# An antibody Fv against an XRE family transcriptional regulator

The target was an XRE family transcriptional regulator from Actinomycetes.

Target sequence: MPENPSPVKAARSRAGLRQADLAAAVGVSRQTVVSLERGDYAPSVYLAIRIARALSSSVEELFPLPEEH

Starting Fv, numbered sequentially along each chain: VH: QVQLQESGPGLVKPSETLSLTCTVSGYSISNINNWNWIRQPFGKGLEWMGYILSEEPPLFNPSLKNRVTISRDTSKNQFSLKLSSVTAADTAVYYCARLRADDQPGYWGQGTTVTVSS VL: DIQMTQSPSSLSASVGDRVTITCRASQDIDYQLNWYQQKPGKAPKLLIYYASNLESGVPSRFSGSGSGTDYTFTISSLQPEDIATYFCQQDEDASVTFGGGTKLEIK

Co-folded model of the target and the binder:
Amino acid sequence: MPENPSPVKAARSRAGLRQADLAAAVGVSRQTVVSLERGDYAPSVYLAIRIARALSSSVEELFPLPEEH
Amino acid sequence: QVQLQESGPGLVKPSETLSLTCTVSGYSISNINNWNWIRQPFGKGLEWMGYILSEEPPLFNPSLKNRVTISRDTSKNQFSLKLSSVTAADTAVYYCARLRADDQPGYWGQGTTVTVSS
Amino acid sequence: DIQMTQSPSSLSASVGDRVTITCRASQDIDYQLNWYQQKPGKAPKLLIYYASNLESGVPSRFSGSGSGTDYTFTISSLQPEDIATYFCQQDEDASVTFGGGTKLEIK
Repeated sequence: MPENPSPVKAARSRAGLRQADLAAAVGVSRQTVVSLERGDYAPSVYLAIRIARALSSSVEELFPLPEEH
Repeated sequence: QVQLQESGPGLVKPSETLSLTCTVSGYSISNINNWNWIRQPFGKGLEWMGYILSEEPPLFNPSLKNRVTISRDTSKNQFSLKLSSVTAADTAVYYCARLRADDQPGYWGQGTTVTVSS
Repeated sequence: DIQMTQSPSSLSASVGDRVTITCRASQDIDYQLNWYQQKPGKAPKLLIYYASNLESGVPSRFSGSGSGTDYTFTISSLQPEDIATYFCQQDEDASVTFGGGTKLEIK
């Protein structure tokens, strides 16, 4: 079964950026982008803002609060 | 369908600036994507020159970075290459390309030959 | 900067032969490796991405494998239309780096 991509992965893929491209744009390693897209890592506020700008999106769209129920 | 096409002079004199344009059809370059210039001297390998993403700073091959400018014109759906201070070593086929990223396919222009000669 | 060393630089084989080309990266590239075919007078064509995934429309005789620093491209049974130069290219960092190419000819 295909896995639902994280909002970051979905937005990056639509934008046609390789993981290395996003990593370079926001000043992190490609491995950091891998971890973000897997959900292993919540970024700092400043990193989240840089990612949102690089993807022409918003922090709320890319990093939504999880459902509590 | 997305198509890329190179255009520009095929002959450039030494010490002058090589100037090429890539016209993109079937896709708006104002979307975020990787837009590359890649060259290939005759009988030799491929050399990446640099790329421009939508609103991000361009990235250039370090061996060329002080001679290369890449820009885009969204009103004409084009991106362009300038290579300053050319020598005979800059004679090559020049390609514009979008490289594959995840589920976004890549596309290459057919290439244009530029000869640097007196 | 990540350097790609491709071997052999040229190769001659008969129709039906199994052909193997290798690329070695100067550092671990975590499967971020693509393979291209370039026929004379034409632009490169992507065959394989992410080390082993076949691009749409590419015949199944083409395959890729490897991990870490060492990657292999294979044609299981060489066909006459496979005469071309083959290149690897890494995606681990944003700087695009190609291997030196392998010119494949038919005996």

All structures, and all judgements of whether a change raised, lowered or preserved binding, were computed rather than measured.

## CDR-L3 and the heavy-chain loops

The first step was light-chain D93->E, at a CDR-L3 aspartate that only grazed target A20. The substitution was predicted to make little difference. The glutamate also just brushed A20, so its extra length apparently found no partner, and the starting design remained the parent.

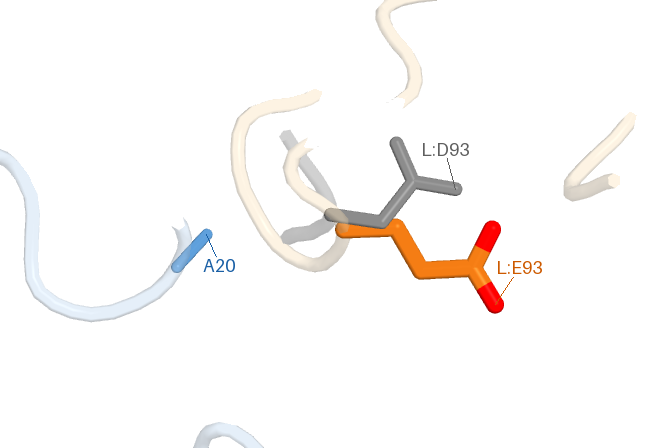
Light-chain D93->E near target A20, with the old side chain in gray, the new one in orange and target residues in blue. Only one of the repeated predictions is pictured each time, with dashes for its possible hydrogen bonds; only those that persist from model to model count as bonds in the text.

The second step combined heavy-chain Y51->H and L53->D in CDR-H2. Y51 had hydrogen-bonded to and rested against target D21, while L53 lay against target L17. With both applied, binding was expected to weaken, and the pair was dropped. The variant could not be placed reliably on the target. A carboxylate beside a leucine, and near the acidic D21, was a plausible liability, although the two effects could not be separated.

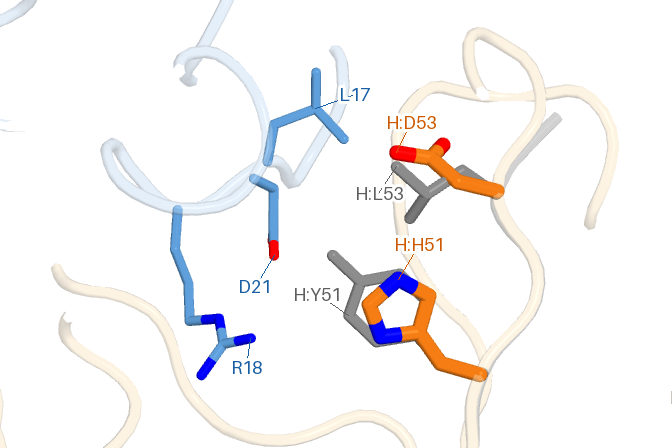
Heavy-chain Y51->H and L53->D, overlaid on the parent's pose, with target L17, R18 and D21.

Heavy-chain I32->L and D102->G came next. I32, in CDR-H1, had packed against target A15, L17 and L55, and D102, in CDR-H3, had formed a salt bridge with target R12 and a hydrogen bond with S13. Predicted binding deteriorated sharply, and the parent was kept. No dependable pose emerged. Glycine removes the charge and loosens the backbone, which made it a likelier cause than the exchange of one aliphatic residue for another.

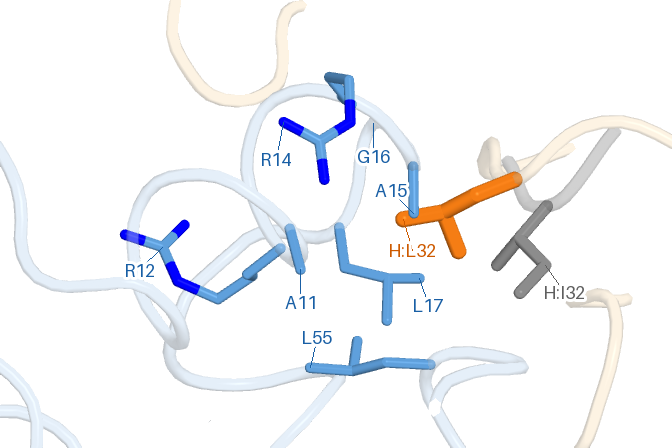
Heavy-chain I32->L, overlaid on the parent's pose, with target residues including A15, L17 and L55.

The fourth step paired heavy-chain I32->L with N33->T, altering both the contact with target A15, L17 and L55 and the neighbouring one between N33 and target G16. The modelled interface was better than the parent's, and this variant became the new parent. L32 lay against target A54 and L55, and T33 hydrogen-bonded to the backbone of G16. A short hydroxyl-bearing side chain may suit this exposed backbone, though the gain belonged to the pair. That leucine was acceptable here also cast further suspicion on D102->G in the previous step.

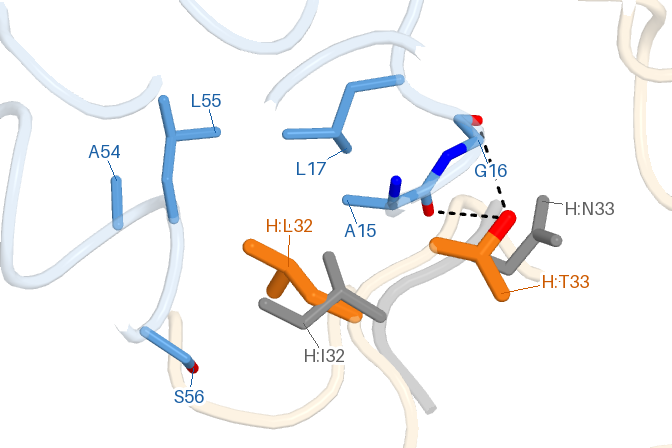
Heavy-chain I32->L and N33->T with target A15, G16, L17, A54, L55 and S56.

## The target's arginines and the surface around D21

Light-chain D91->L and E92->L replaced two CDR-L3 carboxylates, which had formed salt bridges with target R18 and R30 respectively. The substitutions were predicted to make the Fv bind far worse and were discarded. The variant had no well-defined position on the target, probably because leucine can cover an arginine's aliphatic stem but cannot balance its charge.

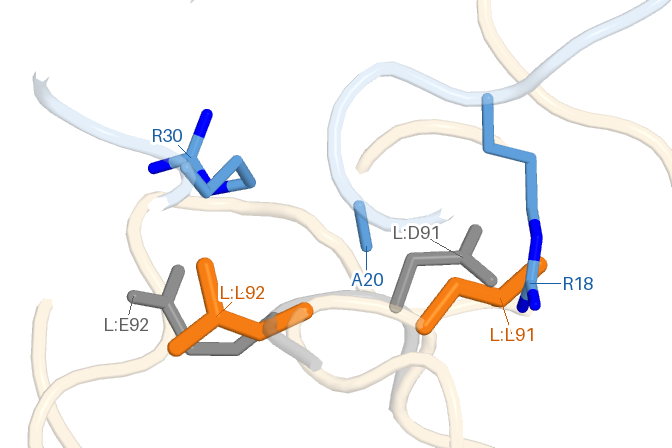
Light-chain D91->L and E92->L, overlaid on the parent's pose, with target R18, A20 and R30.

Heavy-chain N34->Y changed a CDR-H1 residue that, in the current parent, made only glancing contact with target G16, L17 and D21. The complex was predicted to be much less tight, and asparagine stayed. Again no pose could be trusted. Light contact evidently did not imply spare room, and the ring may have been too large to fit against this loop and the helix following it.

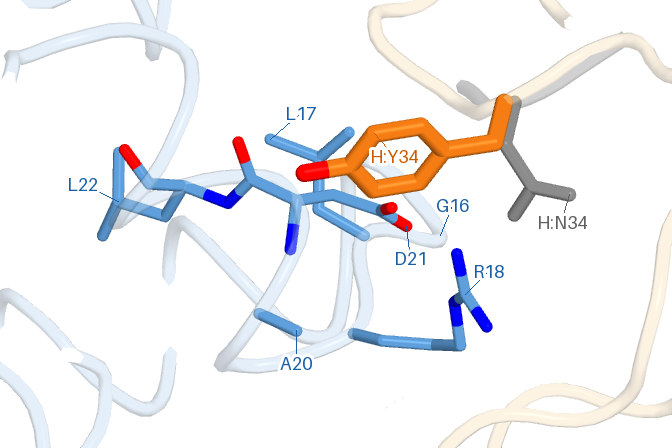
Heavy-chain N34->Y, overlaid on the parent's pose, with target residues including G16, L17 and D21.

The seventh step, heavy-chain P57->F, altered a CDR-H2 proline with no consistent target contact. It was a predicted improvement and was carried forward. F57 settled against target A25 and A54, while a hydrogen bond from heavy-chain Q104 to the backbone of target S13 disappeared. Alanines leave a shallow nonpolar surface on a helix, and covering two of them with a ring presumably outweighed that loss.

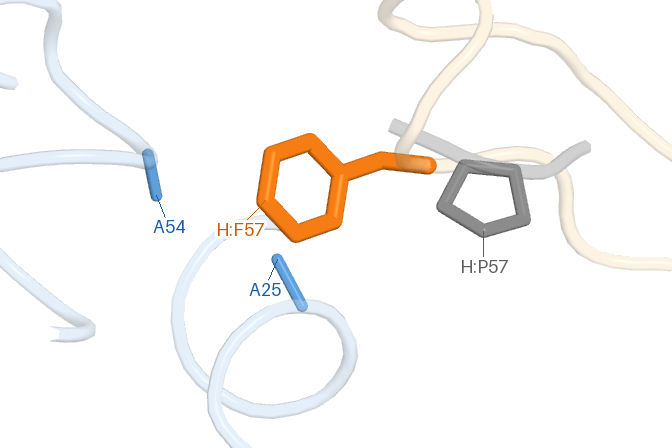
Heavy-chain P57->F with target A25 and A54.

Light-chain E92->I was then tried alone, at the glutamate that both lay along target R30 and paired with its charge. Binding was expected to weaken greatly, so the parent stood. Isoleucine still touched R30 but could form no salt bridge. The bridge from light-chain D91 to target R18 and the hydrogen bond from light-chain D30 to target Q31 were also lost. Nonpolar contact therefore seemed a poor replacement for charge, and E92 may have helped to hold its neighbours in place.

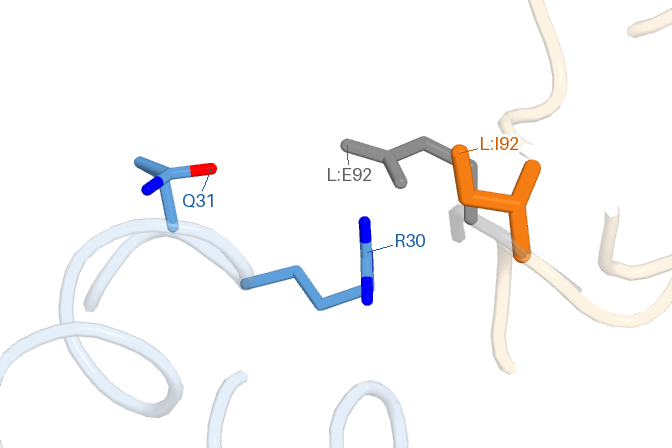
Light-chain E92->I with target R30 and Q31.

Heavy-chain Y51->N shortened the side chain that had packed against and hydrogen-bonded to target D21. Predicted binding improved, and the variant became the parent. N51 scarcely reached D21, but heavy-chain N34 now hydrogen-bonded to that residue and contacted target L17, while heavy-chain L32 gained contact with target A15. Heavy-chain T33 exchanged its hydrogen bond to the backbone of target G16 for one to that of A15. Removing the ring may have let CDR-H1 seat more favourably. If so, the earlier result with histidine could have reflected its remaining ring, the accompanying L53->D, or both.

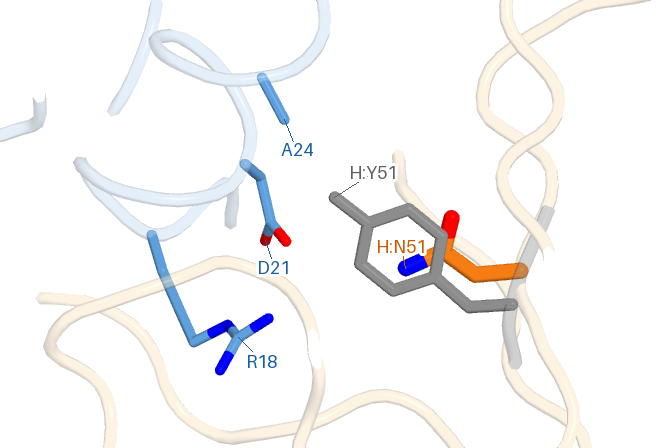
Heavy-chain Y51->N with target R18, D21 and A24.

## Polar contacts and the nonpolar patch around L17

The tenth step joined heavy-chain D102->N to light-chain Q32->R. D102 had engaged target R12 and S13, and Q32, in CDR-L1, had rested on target R30. The modelled interface was far poorer than the parent's, and neither substitution was kept. The resulting pose was too uncertain to interpret. One substitution removed a negative charge facing an arginine and the other put a positive charge beside one, so either could have been responsible.

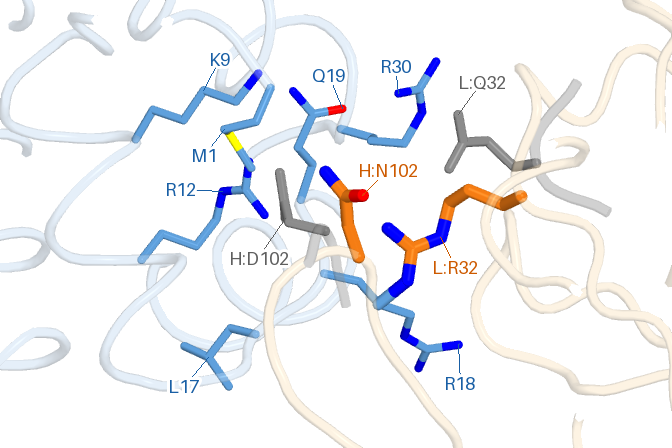
Heavy-chain D102->N and light-chain Q32->R with target residues including R12, R18 and R30.

Heavy-chain T33->N restored the original residue in place of the threonine bonded to the backbone of target A15. The reversion was predicted to make the Fv bind worse, and threonine was retained. N33 only skimmed target A15, G16 and L17, and heavy-chain N34 lost its contacts with target L17 and D21. This isolated a benefit of threonine in the current parent, perhaps because its hydrogen bond also positioned the adjacent residue.

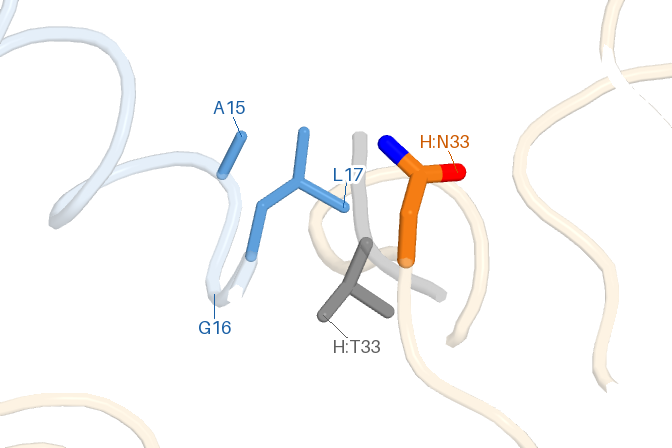
Heavy-chain T33->N with target A15, G16 and L17.

Heavy-chain L53->A and light-chain D91->N together changed the leucine lying against target L17 and the aspartate paired with target R18. The complex was expected to be far less tight, and the parent was unchanged. A53 hardly reached L17, and N91 offered R18 a hydrogen bond instead of a salt bridge. Heavy-chain L99 also lost contact with R18. Both reduced nonpolar burial and the missing charge could have contributed.

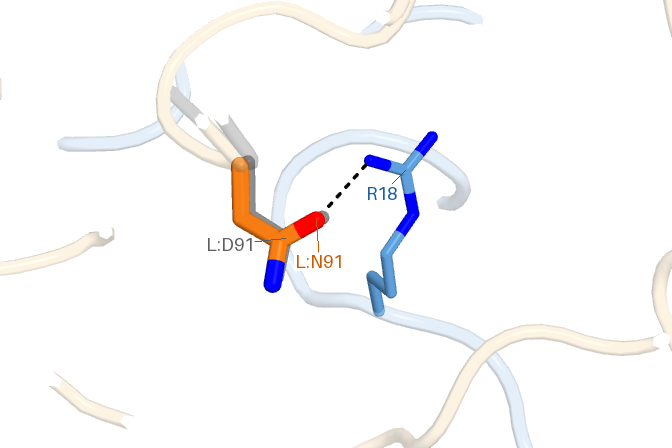
Light-chain D91->N with target R18.

Heavy-chain F57->N replaced the ring that by now covered target A25, R53 and A54. It was a predicted setback and was not adopted. N57 made only marginal contact with A25, and the hydrogen bonds from heavy-chain T33 and N34 to the target were lost. Like the original proline, a small amide was apparently unable to span the two helices.

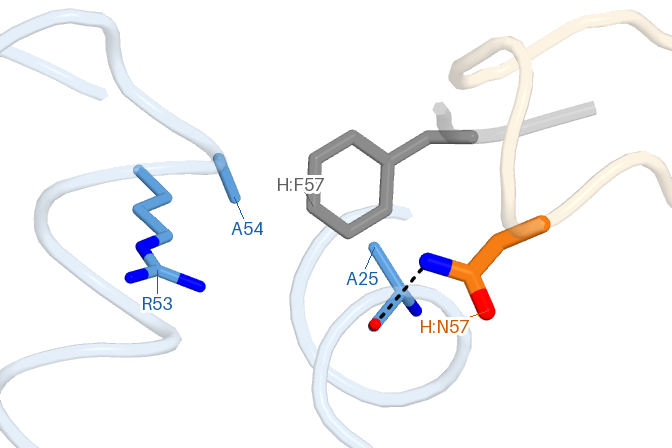
Heavy-chain F57->N with target A25, R53 and A54.

The fourteenth step combined heavy-chain L53->Y with light-chain D91->I, again at the residues contacting target L17 and R18 respectively. With these applied, predicted binding weakened severely, and both were set aside. Y53 reached target A15, L17 and A54 and hydrogen-bonded to the backbone of A54, whereas I91 touched R18 without a salt bridge. The lost charge may have outweighed the tyrosine's new contacts. However, heavy-chain L32 lost target A15 and heavy-chain F57 lost target R53, so crowding by the ring was also possible.

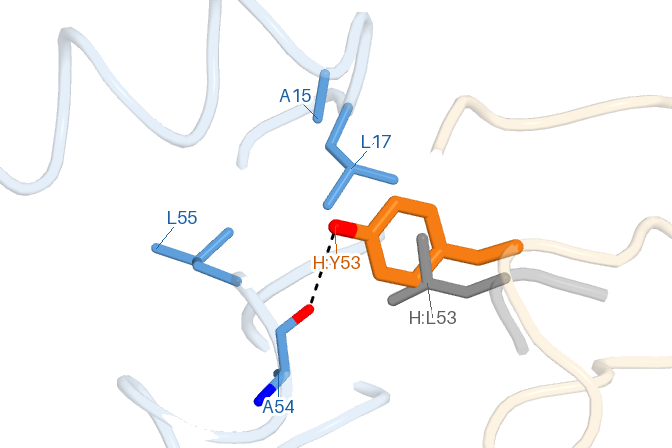
Heavy-chain L53->Y with target A15, L17, A54 and L55.

Heavy-chain S30->A removed a CDR-H1 hydroxyl that had no persistent contact with the target. Predicted binding remained about the same, and the parent was kept. Alanine made no steady contact either, consistent with a position outside the interface.

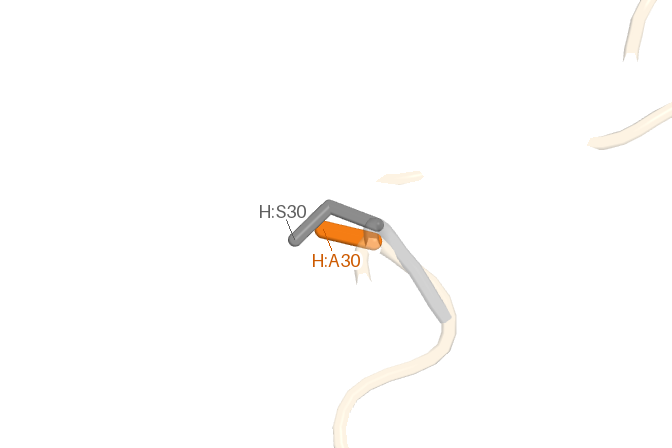
Heavy-chain S30->A, with no target residue close enough to be drawn.

## The resulting interface

The best design was the parent established at the ninth step, carrying heavy-chain I32->L, N33->T, Y51->N and P57->F with an unchanged light chain. It was predicted to bind far better than the starting Fv, although its modelled interface was only moderately certain.

Final sequence: VH: QVQLQESGPGLVKPSETLSLTCTVSGYSISNLTNWNWIRQPFGKGLEWMGNILSEEFPLFNPSLKNRVTISRDTSKNQFSLKLSSVTAADTAVYYCARLRADDQPGYWGQGTTVTVSS VL: DIQMTQSPSSLSASVGDRVTITCRASQDIDYQLNWYQQKPGKAPKLLIYYASNLESGVPSRFSGSGSGTDYTFTISSLQPEDIATYFCQQDEDASVTFGGGTKLEIK

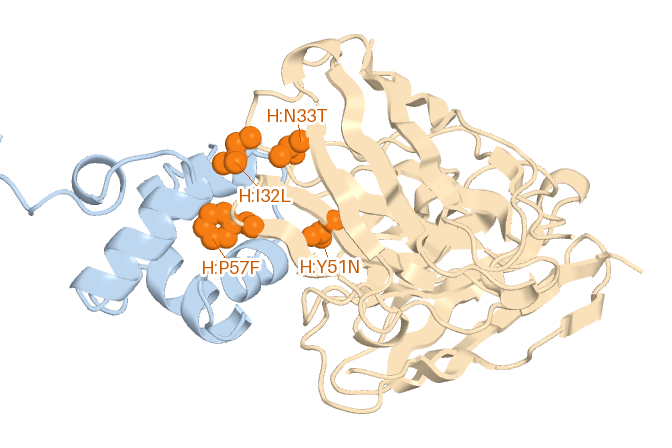
The final complex, with the target in pale blue, the binder in pale orange and side chains that differ from the start as orange spheres.

The predictions favoured a binder that met the target's arginines with carboxylates: heavy-chain D102 for R12, light-chain D91 for R18, and light-chain D30 and E92 for R30. Every variant that neutralised D102, D91 or E92 was predicted to bind far worse, though only E92 was changed alone.

On the target's nonpolar surface, they favoured an aromatic ring at heavy-chain 57 over A25, R53 and A54. Leucines at heavy-chain 32 and 53 covered target A15, L55 and L17, although neither position was tested singly. Along the target's stretch from A15 to D21, compact polar residues were preferred, with heavy-chain T33 bonding to the backbone, N34 to D21, and N51 seemingly leaving them room.

The predictions argued against bulky rings at heavy-chain 34 and 51, a small polar residue at heavy-chain 57, and trading a salt bridge for nonpolar contact. Conservative substitutions at heavy-chain 30 and light-chain 93, on the periphery, offered no predicted gain.